A nanobody against a Hymenobacter immunity protein

The nanobody covered a largely acidic surface of helices and loops on a contact-dependent growth inhibition system immunity protein from Hymenobacter. In one part of this surface, a phenylalanine lay among several aspartates; in another, a loop presented a tyrosine between further acidic residues. All structures and binding effects described here were computed, and none was tested by experiment.

Target sequence: MSFQELYPRLWNFFCAYFPDADFDNLTDEAVVARYKADARASEVDRAVAELDRLLADAAQWETAADDANRYFETPAEMRQWLLMVRKELTGSAPPLT

Starting nanobody sequence: QVQLQESGGGLVQAGGSLRLSCTYSGQTFRIRALGWFRQAPGKERETVATILPKTGRTQYADAVKGRFTISRDNAKDTVYLEMNSLKPEDTAVYYCASKDRSNYGGEYDNWGQGTQVTVSS

Computed backbone of the complex, before any changes:
Amino acid sequence: MSFQELYPRLWNFFCAYFPDADFDNLTDEAVVARYKADARASEVDRAVAELDRLLADAAQWETAADDANRYFETPAEMRQWLLMVRKELTGSAPPLT
Amino acid sequence: QVQLQESGGGLVQAGGSLRLSCTYSGQTFRIRALGWFRQAPGKERETVATILPKTGRTQYADAVKGRFTISRDNAKDTVYLEMNSLKPEDTAVYYCASKDRSNYGGEYDNWGQGTQVTVSS
């Protein structure tokens, strides 16, 4: 199944917010904050639940990065970026593994 | 890295037109955004127009809306700025720039050398 099919809320967030942020010269942290401010709290909670699943599903990471118009040299860099997204959405450290 | 080279600048009368070209090469899959910027003497560099290669969407500074058009030709690895109804206030060095897909900050990080556009009254 595709990233869009497995992670529909995250897909909407990544596709809608990260590519267009270049019009506003936002950092990626600021992009996440914009999404959090725009979305209903229940949608943010569902996106965080999907993100926790995605963190354990590295097979989808290349597609997720491409949909966000981002490139990561290593899986470790992608993991750190996903953890940044989670931290900005929740305001707390991500769970281990 | 991506390399950028501008061309097409020159002297033109007010009301005239110019088309700037910017050829990009290297690791072009890394291009997240492309833009035209300008800097007049004694002023800070400002955004003129941007294009997002992934979506084709564009944005313009208010001062140039309706007069300038940014476009891209993927077959030639070239981005253009078509400038119409030019005004003396458009006089500046015009720069092409790109943002790398691995740059998670908000700044363009690859710049051409610039091309002079001079609009006389």
């Amino acid at each position: 199944m595709s990233f869009q099919e497995l992670y529909p809320r995250l897909w909407n967030f990544f596709c809608a917010y990260f590519p267009d942020a270049d019009f506003d010269n936002l950092t990626d942290e600021a992009v996440v904050a914009r999404y959090k401010a725009d979305a209903r709290a229940s949608e943010v909670d569902r996106a965080v639940a999907e993100l926790d699943r995605l963190l354990a599903d590295a097979a989808q990471w290349e597609t997720a990065a491409d949909d966000a118009n981002r490139y990561f040299e290593t899986p470790a860099e992608m993991r750190q970026w996903l953890l940044m997204v989670r931290k900005e959405l929740t305001g707390s450290a991500p769970p281990l593994t | 890295q991506v390399q950028l080279q501008e061309s097409g600048g020159g002297l033109v009368q007010a009301g005239g037109s110019l088309r700037l070209s910017c050829t990009y090469s290297g690791q072009t899959f890394r291009i997240r955004a492309l833009g035209w910027f300008r800097q007049a003497p004694g002023k800070e560099r400002e955004t003129v127009a941007t294009i997002l290669p992934k979506t084709g969407r564009t944005q313009y500074a208010d001062a140039v809306k309706g007069r300038f058009t940014i476009s891209r030709d993927n077959a030639k690895d070239t981005v253009y700025l078509e400038m119409n109804s030019l005004k003396p206030e458009d006089t500046a060095v015009y720069y092409c720039a790109s943002k790398d897909r691995s740059n998670y900050g908000g700044e363009y990080d690859n710049w051409g050398q610039g091309t002079q556009v001079t609009v006389s009254s």

Residues were numbered sequentially along each chain, without an antibody numbering scheme. Each step was made on, and compared with, the best design so far, termed the baseline.

The first step was Tyr108→Phe in the binder's CDR3 loop, where the tyrosine only grazed target Asp22 and Asn25. Computed binding went down, and the variant could not be placed reliably on the target. Such marginal contacts did not explain the cost of removing a hydroxyl group.

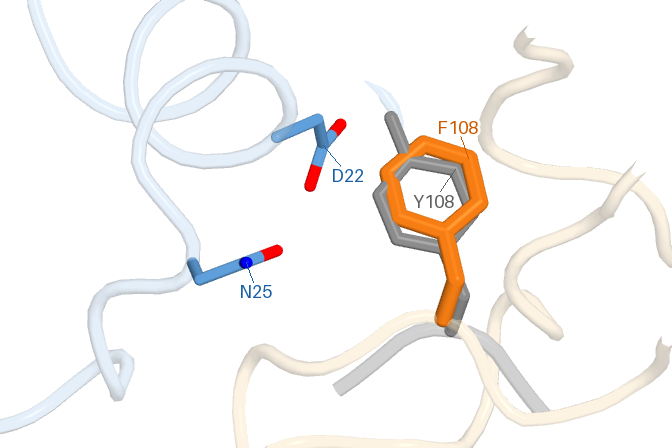
Binder Tyr108→Phe near target Asp22 and Asn25, with the old side chain in gray, the new one in orange and target residues in blue. Each close-up shows one of several predicted models, with close polar atoms joined by dashes; the discussion ignores those that don't recur across predictions.

In CDR2, Leu52→Asn replaced a side chain that rested against target Phe23. The replacement was predicted to weaken binding. No dependable binding geometry emerged, but in this background the smaller, polar amide may have given up hydrophobic contact without finding hydrogen-bond partners.

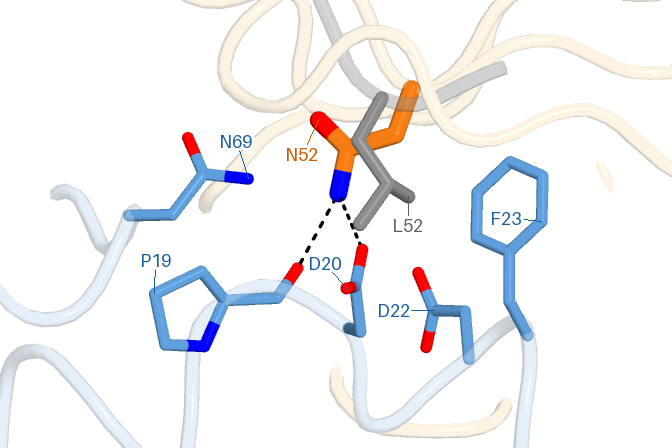
Binder Leu52→Asn with target Pro19, Asp20, Asp22, Phe23 and Asn69.

The next step combined Arg57→Gly and Gln59→Thr in CDR2 with Gly106→Lys in CDR3. Both CDR2 residues lay against target Phe23, Arg57 also formed a salt bridge with Asp20, and Gly106 brushed Asn25 and Leu26. The variant was expected to be a weaker binder. Its position was uncertain; shorter side chains plausibly left Phe23 less covered, although no replacement could be singled out.

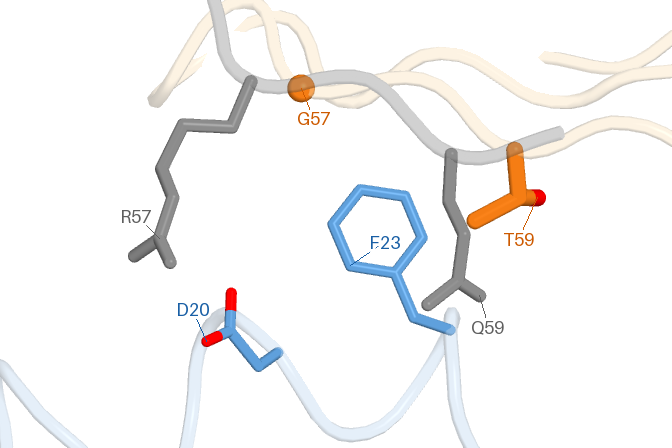
Binder Arg57→Gly and Gln59→Thr with target Asp20 and Phe23.

Phe29→Trp and Arg30→Leu in CDR1, with Arg101→Leu in CDR3, altered residues gathered around target Tyr71. Arg30 also paired with target Glu73, while Arg101 paired with Asp66 and hydrogen-bonded to Asn69 and the Tyr71 backbone. Computed binding fell sharply, leaving no well-defined complex. Leucine cannot form salt bridges, which probably contributed, though the bulkier tryptophan may also have interfered.

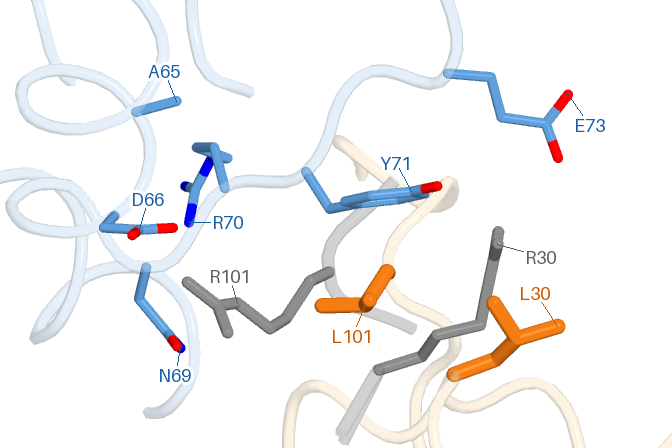
Binder Arg101→Leu and Arg30→Leu with target Asp66, Asn69, Tyr71 and Glu73.

Arg32→Tyr in CDR1 was then introduced with Ser102→Arg and Asn103→Pro in CDR3. Arg32 formed a salt bridge with target Asp22 and a backbone hydrogen bond to Asn69, but sat near the like charge of target Arg70. Ser102 touched target Tyr71, and Asn103 had no consistent partner. The modelled interface improved, and all three replacements entered the baseline.

The binder shifted on the target. Tyr32 hydrogen-bonded to the backbone of target Pro19 and Asp22, Arg102 lay along Glu73 and paired with Glu77, and Pro103 met Phe72. Binder Lys54 gained a salt bridge with target Asp67, while binder Tyr104 lost contacts with Arg70 and Tyr71. Relief of charge repulsion, new ion pairs and a loop stiffened by proline could each have helped.

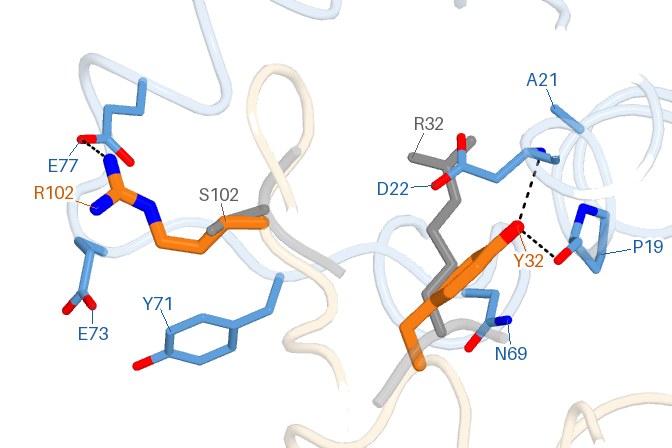
Binder Arg32→Tyr and Ser102→Arg with target Pro19, Asp22, Asn69, Glu73 and Glu77.

On this baseline, Arg30→Val, Arg101→Tyr and Tyr104→Leu were tried together. The arginines flanked target Tyr71 and paired with Glu73 and Asp66, respectively, and Tyr104 now hydrogen-bonded to target Glu29. The combination was predicted to diminish binding greatly. New contacts could not be assigned, but removing positive charge opposite these carboxylates was again a likely cause.

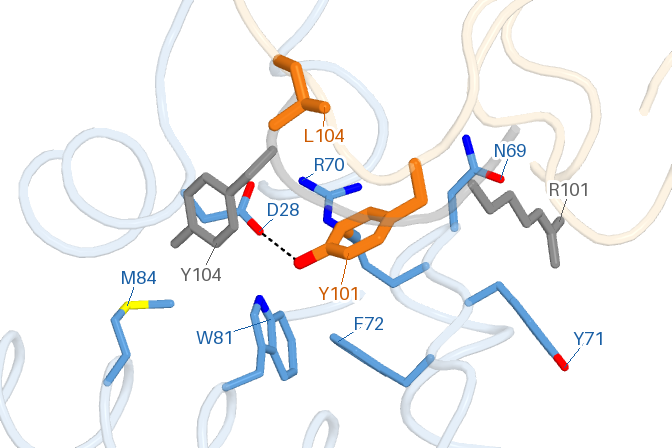
Binder Arg101→Tyr and Tyr104→Leu with target Asp28, Asn69, Tyr71, Phe72 and Trp81.

Another step joined Ile51→Val in CDR2 to Asp100→Phe and Arg102→Gly in CDR3. Ile51 scarcely reached target Phe23 and Asp100 had no regular contact, whereas Arg102 engaged target Glu73 and Glu77. The modelled interface deteriorated severely, and the binder's orientation was unresolved. Loss of the arginine offered the most direct explanation, although the other replacements might have disturbed the loops.

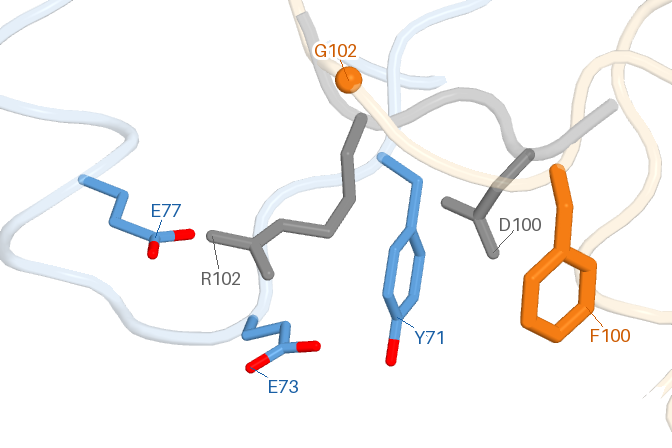
Binder Arg102→Gly and Asp100→Phe with target Tyr71, Glu73 and Glu77.

Tyr108→Phe was repeated in the shifted complex, where the tyrosine had no persistent contact with the target. Computed binding was essentially unchanged, and the baseline kept tyrosine. Phenylalanine found no partner either, suggesting that the hydroxyl mattered little in this arrangement.

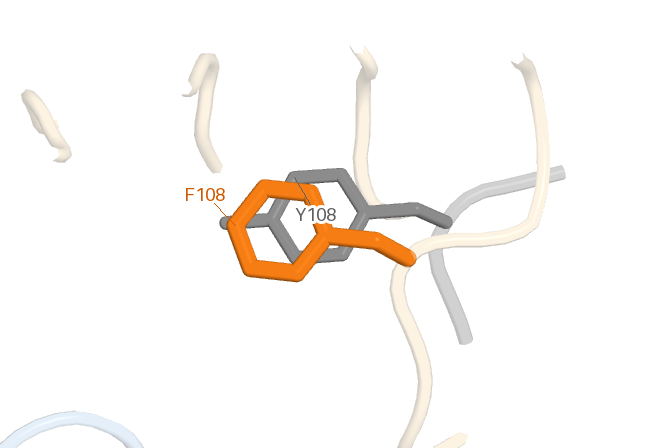
Binder Tyr108→Phe, with no target residue near enough to be drawn.

Leu52→Lys, Lys99→Gln and Arg101→Gly involved both parts of the site. Leu52 contacted target Asp20 and Phe23, Lys99 in CDR3 paired with Asp22, and Arg101 engaged Asp66 and the loop from Asn69 to Tyr71. The result was expected to be a much weaker binder, with no trustworthy placement. A new lysine near Asp20 apparently could not offset the removal of established salt bridges and packing.

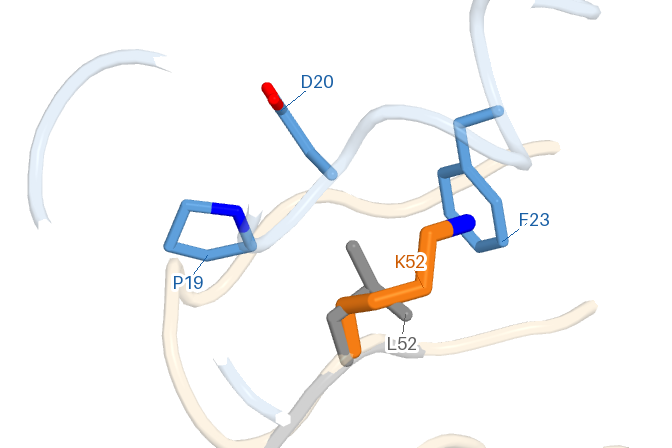
Binder Leu52→Lys, superimposed on the earlier design's pose, with target Pro19, Asp20 and Phe23.

Arg102→Gly was next made alone, removing the side chain that ran along target Glu73 to pair with Glu77. Computed binding dropped steeply. Glycine made only glancing contact with target Arg70 and Tyr71. This isolated the importance of Arg102, probably owing to its reach and charge, although glycine may also have loosened the loop.

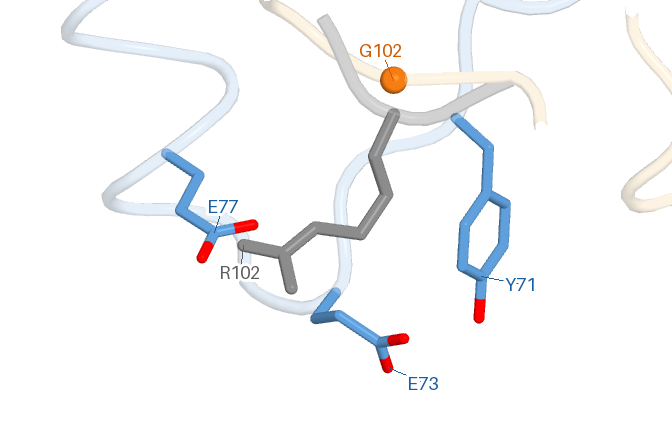
Binder Arg102→Gly with target Tyr71, Glu73 and Glu77.

The following step comprised Leu52→Ala, Lys99→Ala and Arg102→Tyr. On the target, the leucine touched Asp20 and Phe23, the lysine paired with Asp22, and the arginine paired with Glu77. Together the replacements were predicted to weaken binding substantially. The structure was too uncertain to interpret, but neither alanine nor tyrosine could supply the charge that these carboxylates seemed to favor.

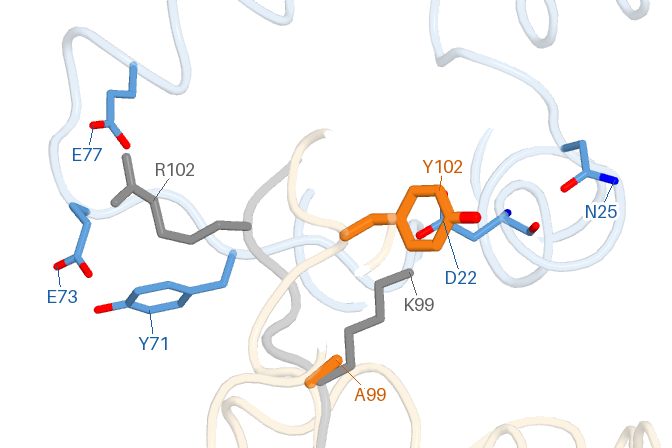
Binder Arg102→Tyr and Lys99→Ala, overlaid on the earlier design's pose, with target Asp22, Glu73 and Glu77.

Tyr32→Phe was combined with Leu52→Ala and Lys99→Gly. Tyr32 hydrogen-bonded to the target backbone at Pro19 and Asp22, Leu52 lay against Asp20 and Phe23, and Lys99 met the Asp22 carboxylate. The modelled interface deteriorated markedly, with no clear docking arrangement. Removing a hydroxyl, hydrophobic bulk and a charge at once probably undermined recognition of this target segment.

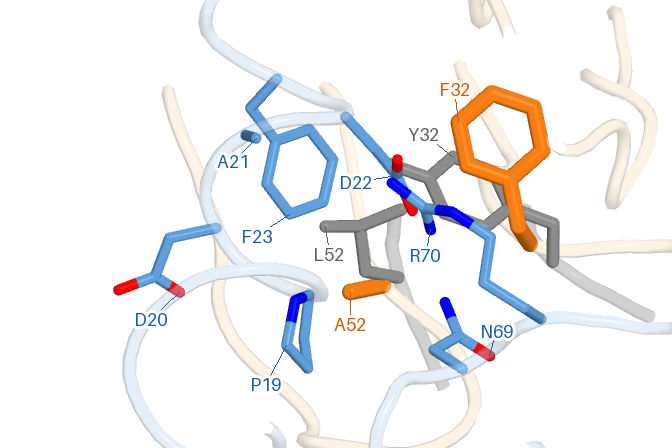
Binder Tyr32→Phe and Leu52→Ala with target Pro19, Asp20, Asp22 and Phe23.

Leu52→Asn was then revisited, with the leucine now touching target Asp20 as well as Phe23. It was predicted to boost binding greatly and was carried forward. Asn52 kept contact with Phe23 and hydrogen-bonded to Asp20 and the Pro19 backbone. Binder Tyr32 and Ala33 also settled against Phe23, while Lys54 exchanged its salt bridges with target Asp66 and Asp67 for contact with Pro19. Because the same replacement had lowered computed binding in the starting design, the intervening shift had probably brought polar partners within the amide's reach.

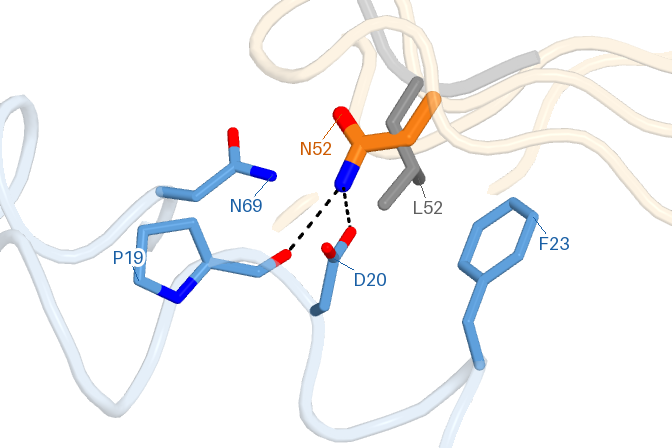
Binder Leu52→Asn with target Pro19, Asp20, Phe23 and Asn69.

At the adjacent CDR2 position, Pro53→Ser replaced a residue with no lasting target contact. Computed binding went up, and serine joined the baseline. Ser53 merely skimmed target Asn69, but binder Lys54 regained its salt bridge with Asp66 while leaving Pro19, and binder Thr50 eased away from Phe23. The benefit was probably indirect, with removal of the proline ring allowing the loop to adjust.

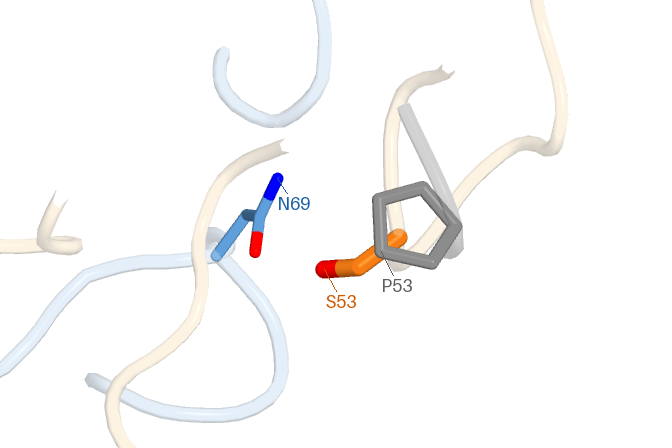
Binder Pro53→Ser with target Asn69.

Tyr104→Arg exchanged a CDR3 residue that lay against target Glu29 and hydrogen-bonded to it. Predicted binding stayed about level, so tyrosine was retained. Arginine found no stable partner, and the backbone hydrogen bond between binder Arg101 and target Tyr71 was lost. The contacts did not explain why these losses were tolerated, but adding positive charge near an acidic residue was evidently no guarantee of a salt bridge.

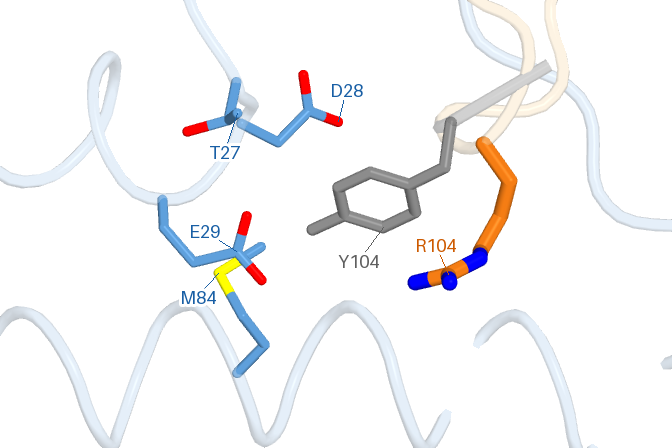
Binder Tyr104→Arg with target Thr27, Asp28, Glu29 and Met84.

Arg30→Val was examined on its own, at the CDR1 position that contacted target Tyr71 and paired with Glu73. This variant was expected to be a far weaker binder. Valine still touched Tyr71 and binder Arg102 took up a salt bridge with Glu73, but binder Arg101 lost its backbone bond to Tyr71. Since that bond had disappeared with little effect in the preceding step, the missing charge and reach of Arg30 were the likelier cause.

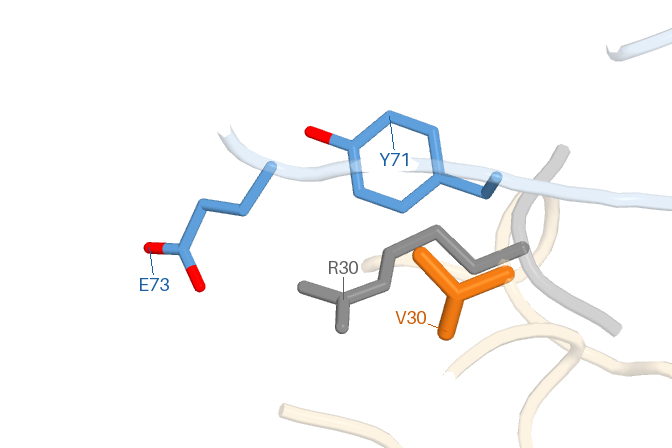
Binder Arg30→Val with target Tyr71 and Glu73.

Thr50→Ile and Asn52→Leu in CDR2 were made together with Tyr104→His. Thr50 lightly touched target Phe23, Asn52 hydrogen-bonded to Pro19, Asp20 and Asn69, and Tyr104 bonded to Glu29. Computed binding declined heavily, and no credible geometry was obtained. The loss of the asparagine's hydrogen bonds probably contributed, given its earlier advantage over leucine in the shifted complex.

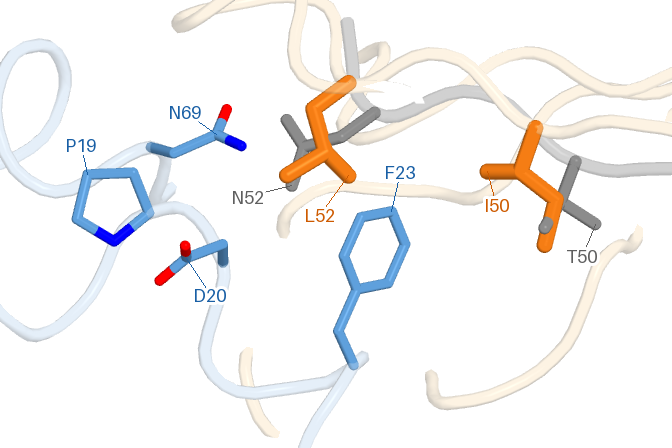
Binder Asn52→Leu and Thr50→Ile with target Pro19, Asp20, Phe23 and Asn69.

Thr58→Ser removed a methyl group from a CDR2 residue at the fringe of target Phe23. The modelled interface neither improved nor deteriorated appreciably, and the baseline stood. Serine made the same faint contact, suggesting that the methyl group contributed little.

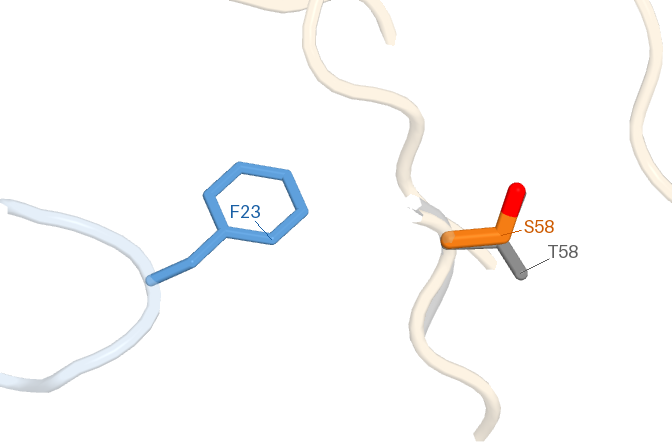
Binder Thr58→Ser with target Phe23.

Ile31→Leu and Tyr32→His in CDR1 were accompanied by Arg102→His. Ile31 hardly touched target Asn69, Tyr32 hydrogen-bonded to the backbone of Pro19, Ala21 and Asp22, and Arg102 contacted Tyr71, Glu73 and Glu77. The step was predicted to diminish binding sharply, and the new contacts remained undetermined. Histidine, shorter than tyrosine or arginine and mostly uncharged at neutral pH, may have been unable to fill either role.

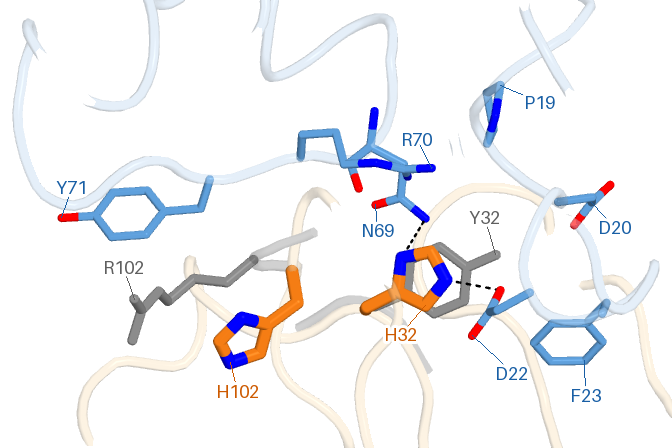
Binder Tyr32→His and Arg102→His with target Pro19, Asp22, Phe23, Asn69 and Tyr71.

The best design overall carried Arg32→Tyr, Leu52→Asn, Pro53→Ser, Ser102→Arg and Asn103→Pro. It was expected to be a much stronger binder than the starting nanobody, and its interface was modelled with confidence.

Final nanobody sequence: QVQLQESGGGLVQAGGSLRLSCTYSGQTFRIYALGWFRQAPGKERETVATINSKTGRTQYADAVKGRFTISRDNAKDTVYLEMNSLKPEDTAVYYCASKDRRPYGGEYDNWGQGTQVTVSS

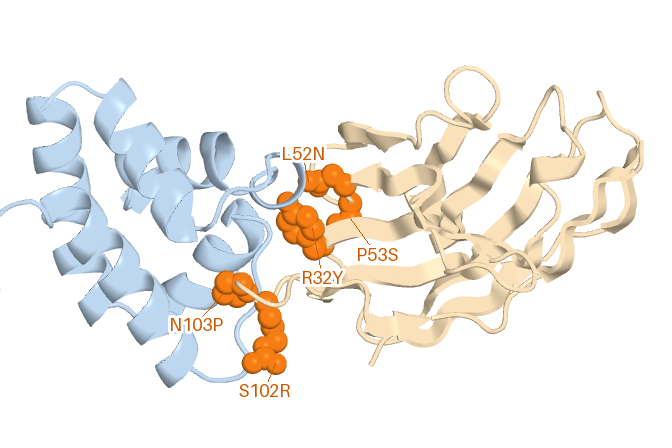
The whole final complex, with the target in pale blue, the binder in pale orange and side chains that differ from the start as orange spheres.

Taken together, the predictions favored long, positively charged binder side chains facing particular target carboxylates. Single replacements supported this for Arg30 opposite Glu73 and Arg102 opposite Glu77. Support for Lys99 opposite Asp22, Arg101 opposite Asp66 and Arg57 opposite Asp20 and Asp24 came only from contacts and combined replacements. Packing accompanied these charges: binder Phe29 and nearby arginines covered target Tyr71, Pro103 rested on Arg70, Phe72 and Trp81, and Tyr32, Ala33, Asn52, Arg57 and Gln59 surrounded Phe23.

Along target Pro19 to Phe23, the predictions favored neutral hydrogen-bonding side chains, namely tyrosine at binder position 32 and, once the binder had shifted, asparagine at 52, followed by serine in place of proline at 53. Positions 58, 104 and 108 tolerated the single replacements tried in the shifted complex, without gain. The models argued against trading salt-bridging residues for short or uncharged ones, against trimming the side chains around target Phe23 without compensating hydrogen bonds, and against assuming that a replacement would behave alike in different binding geometries.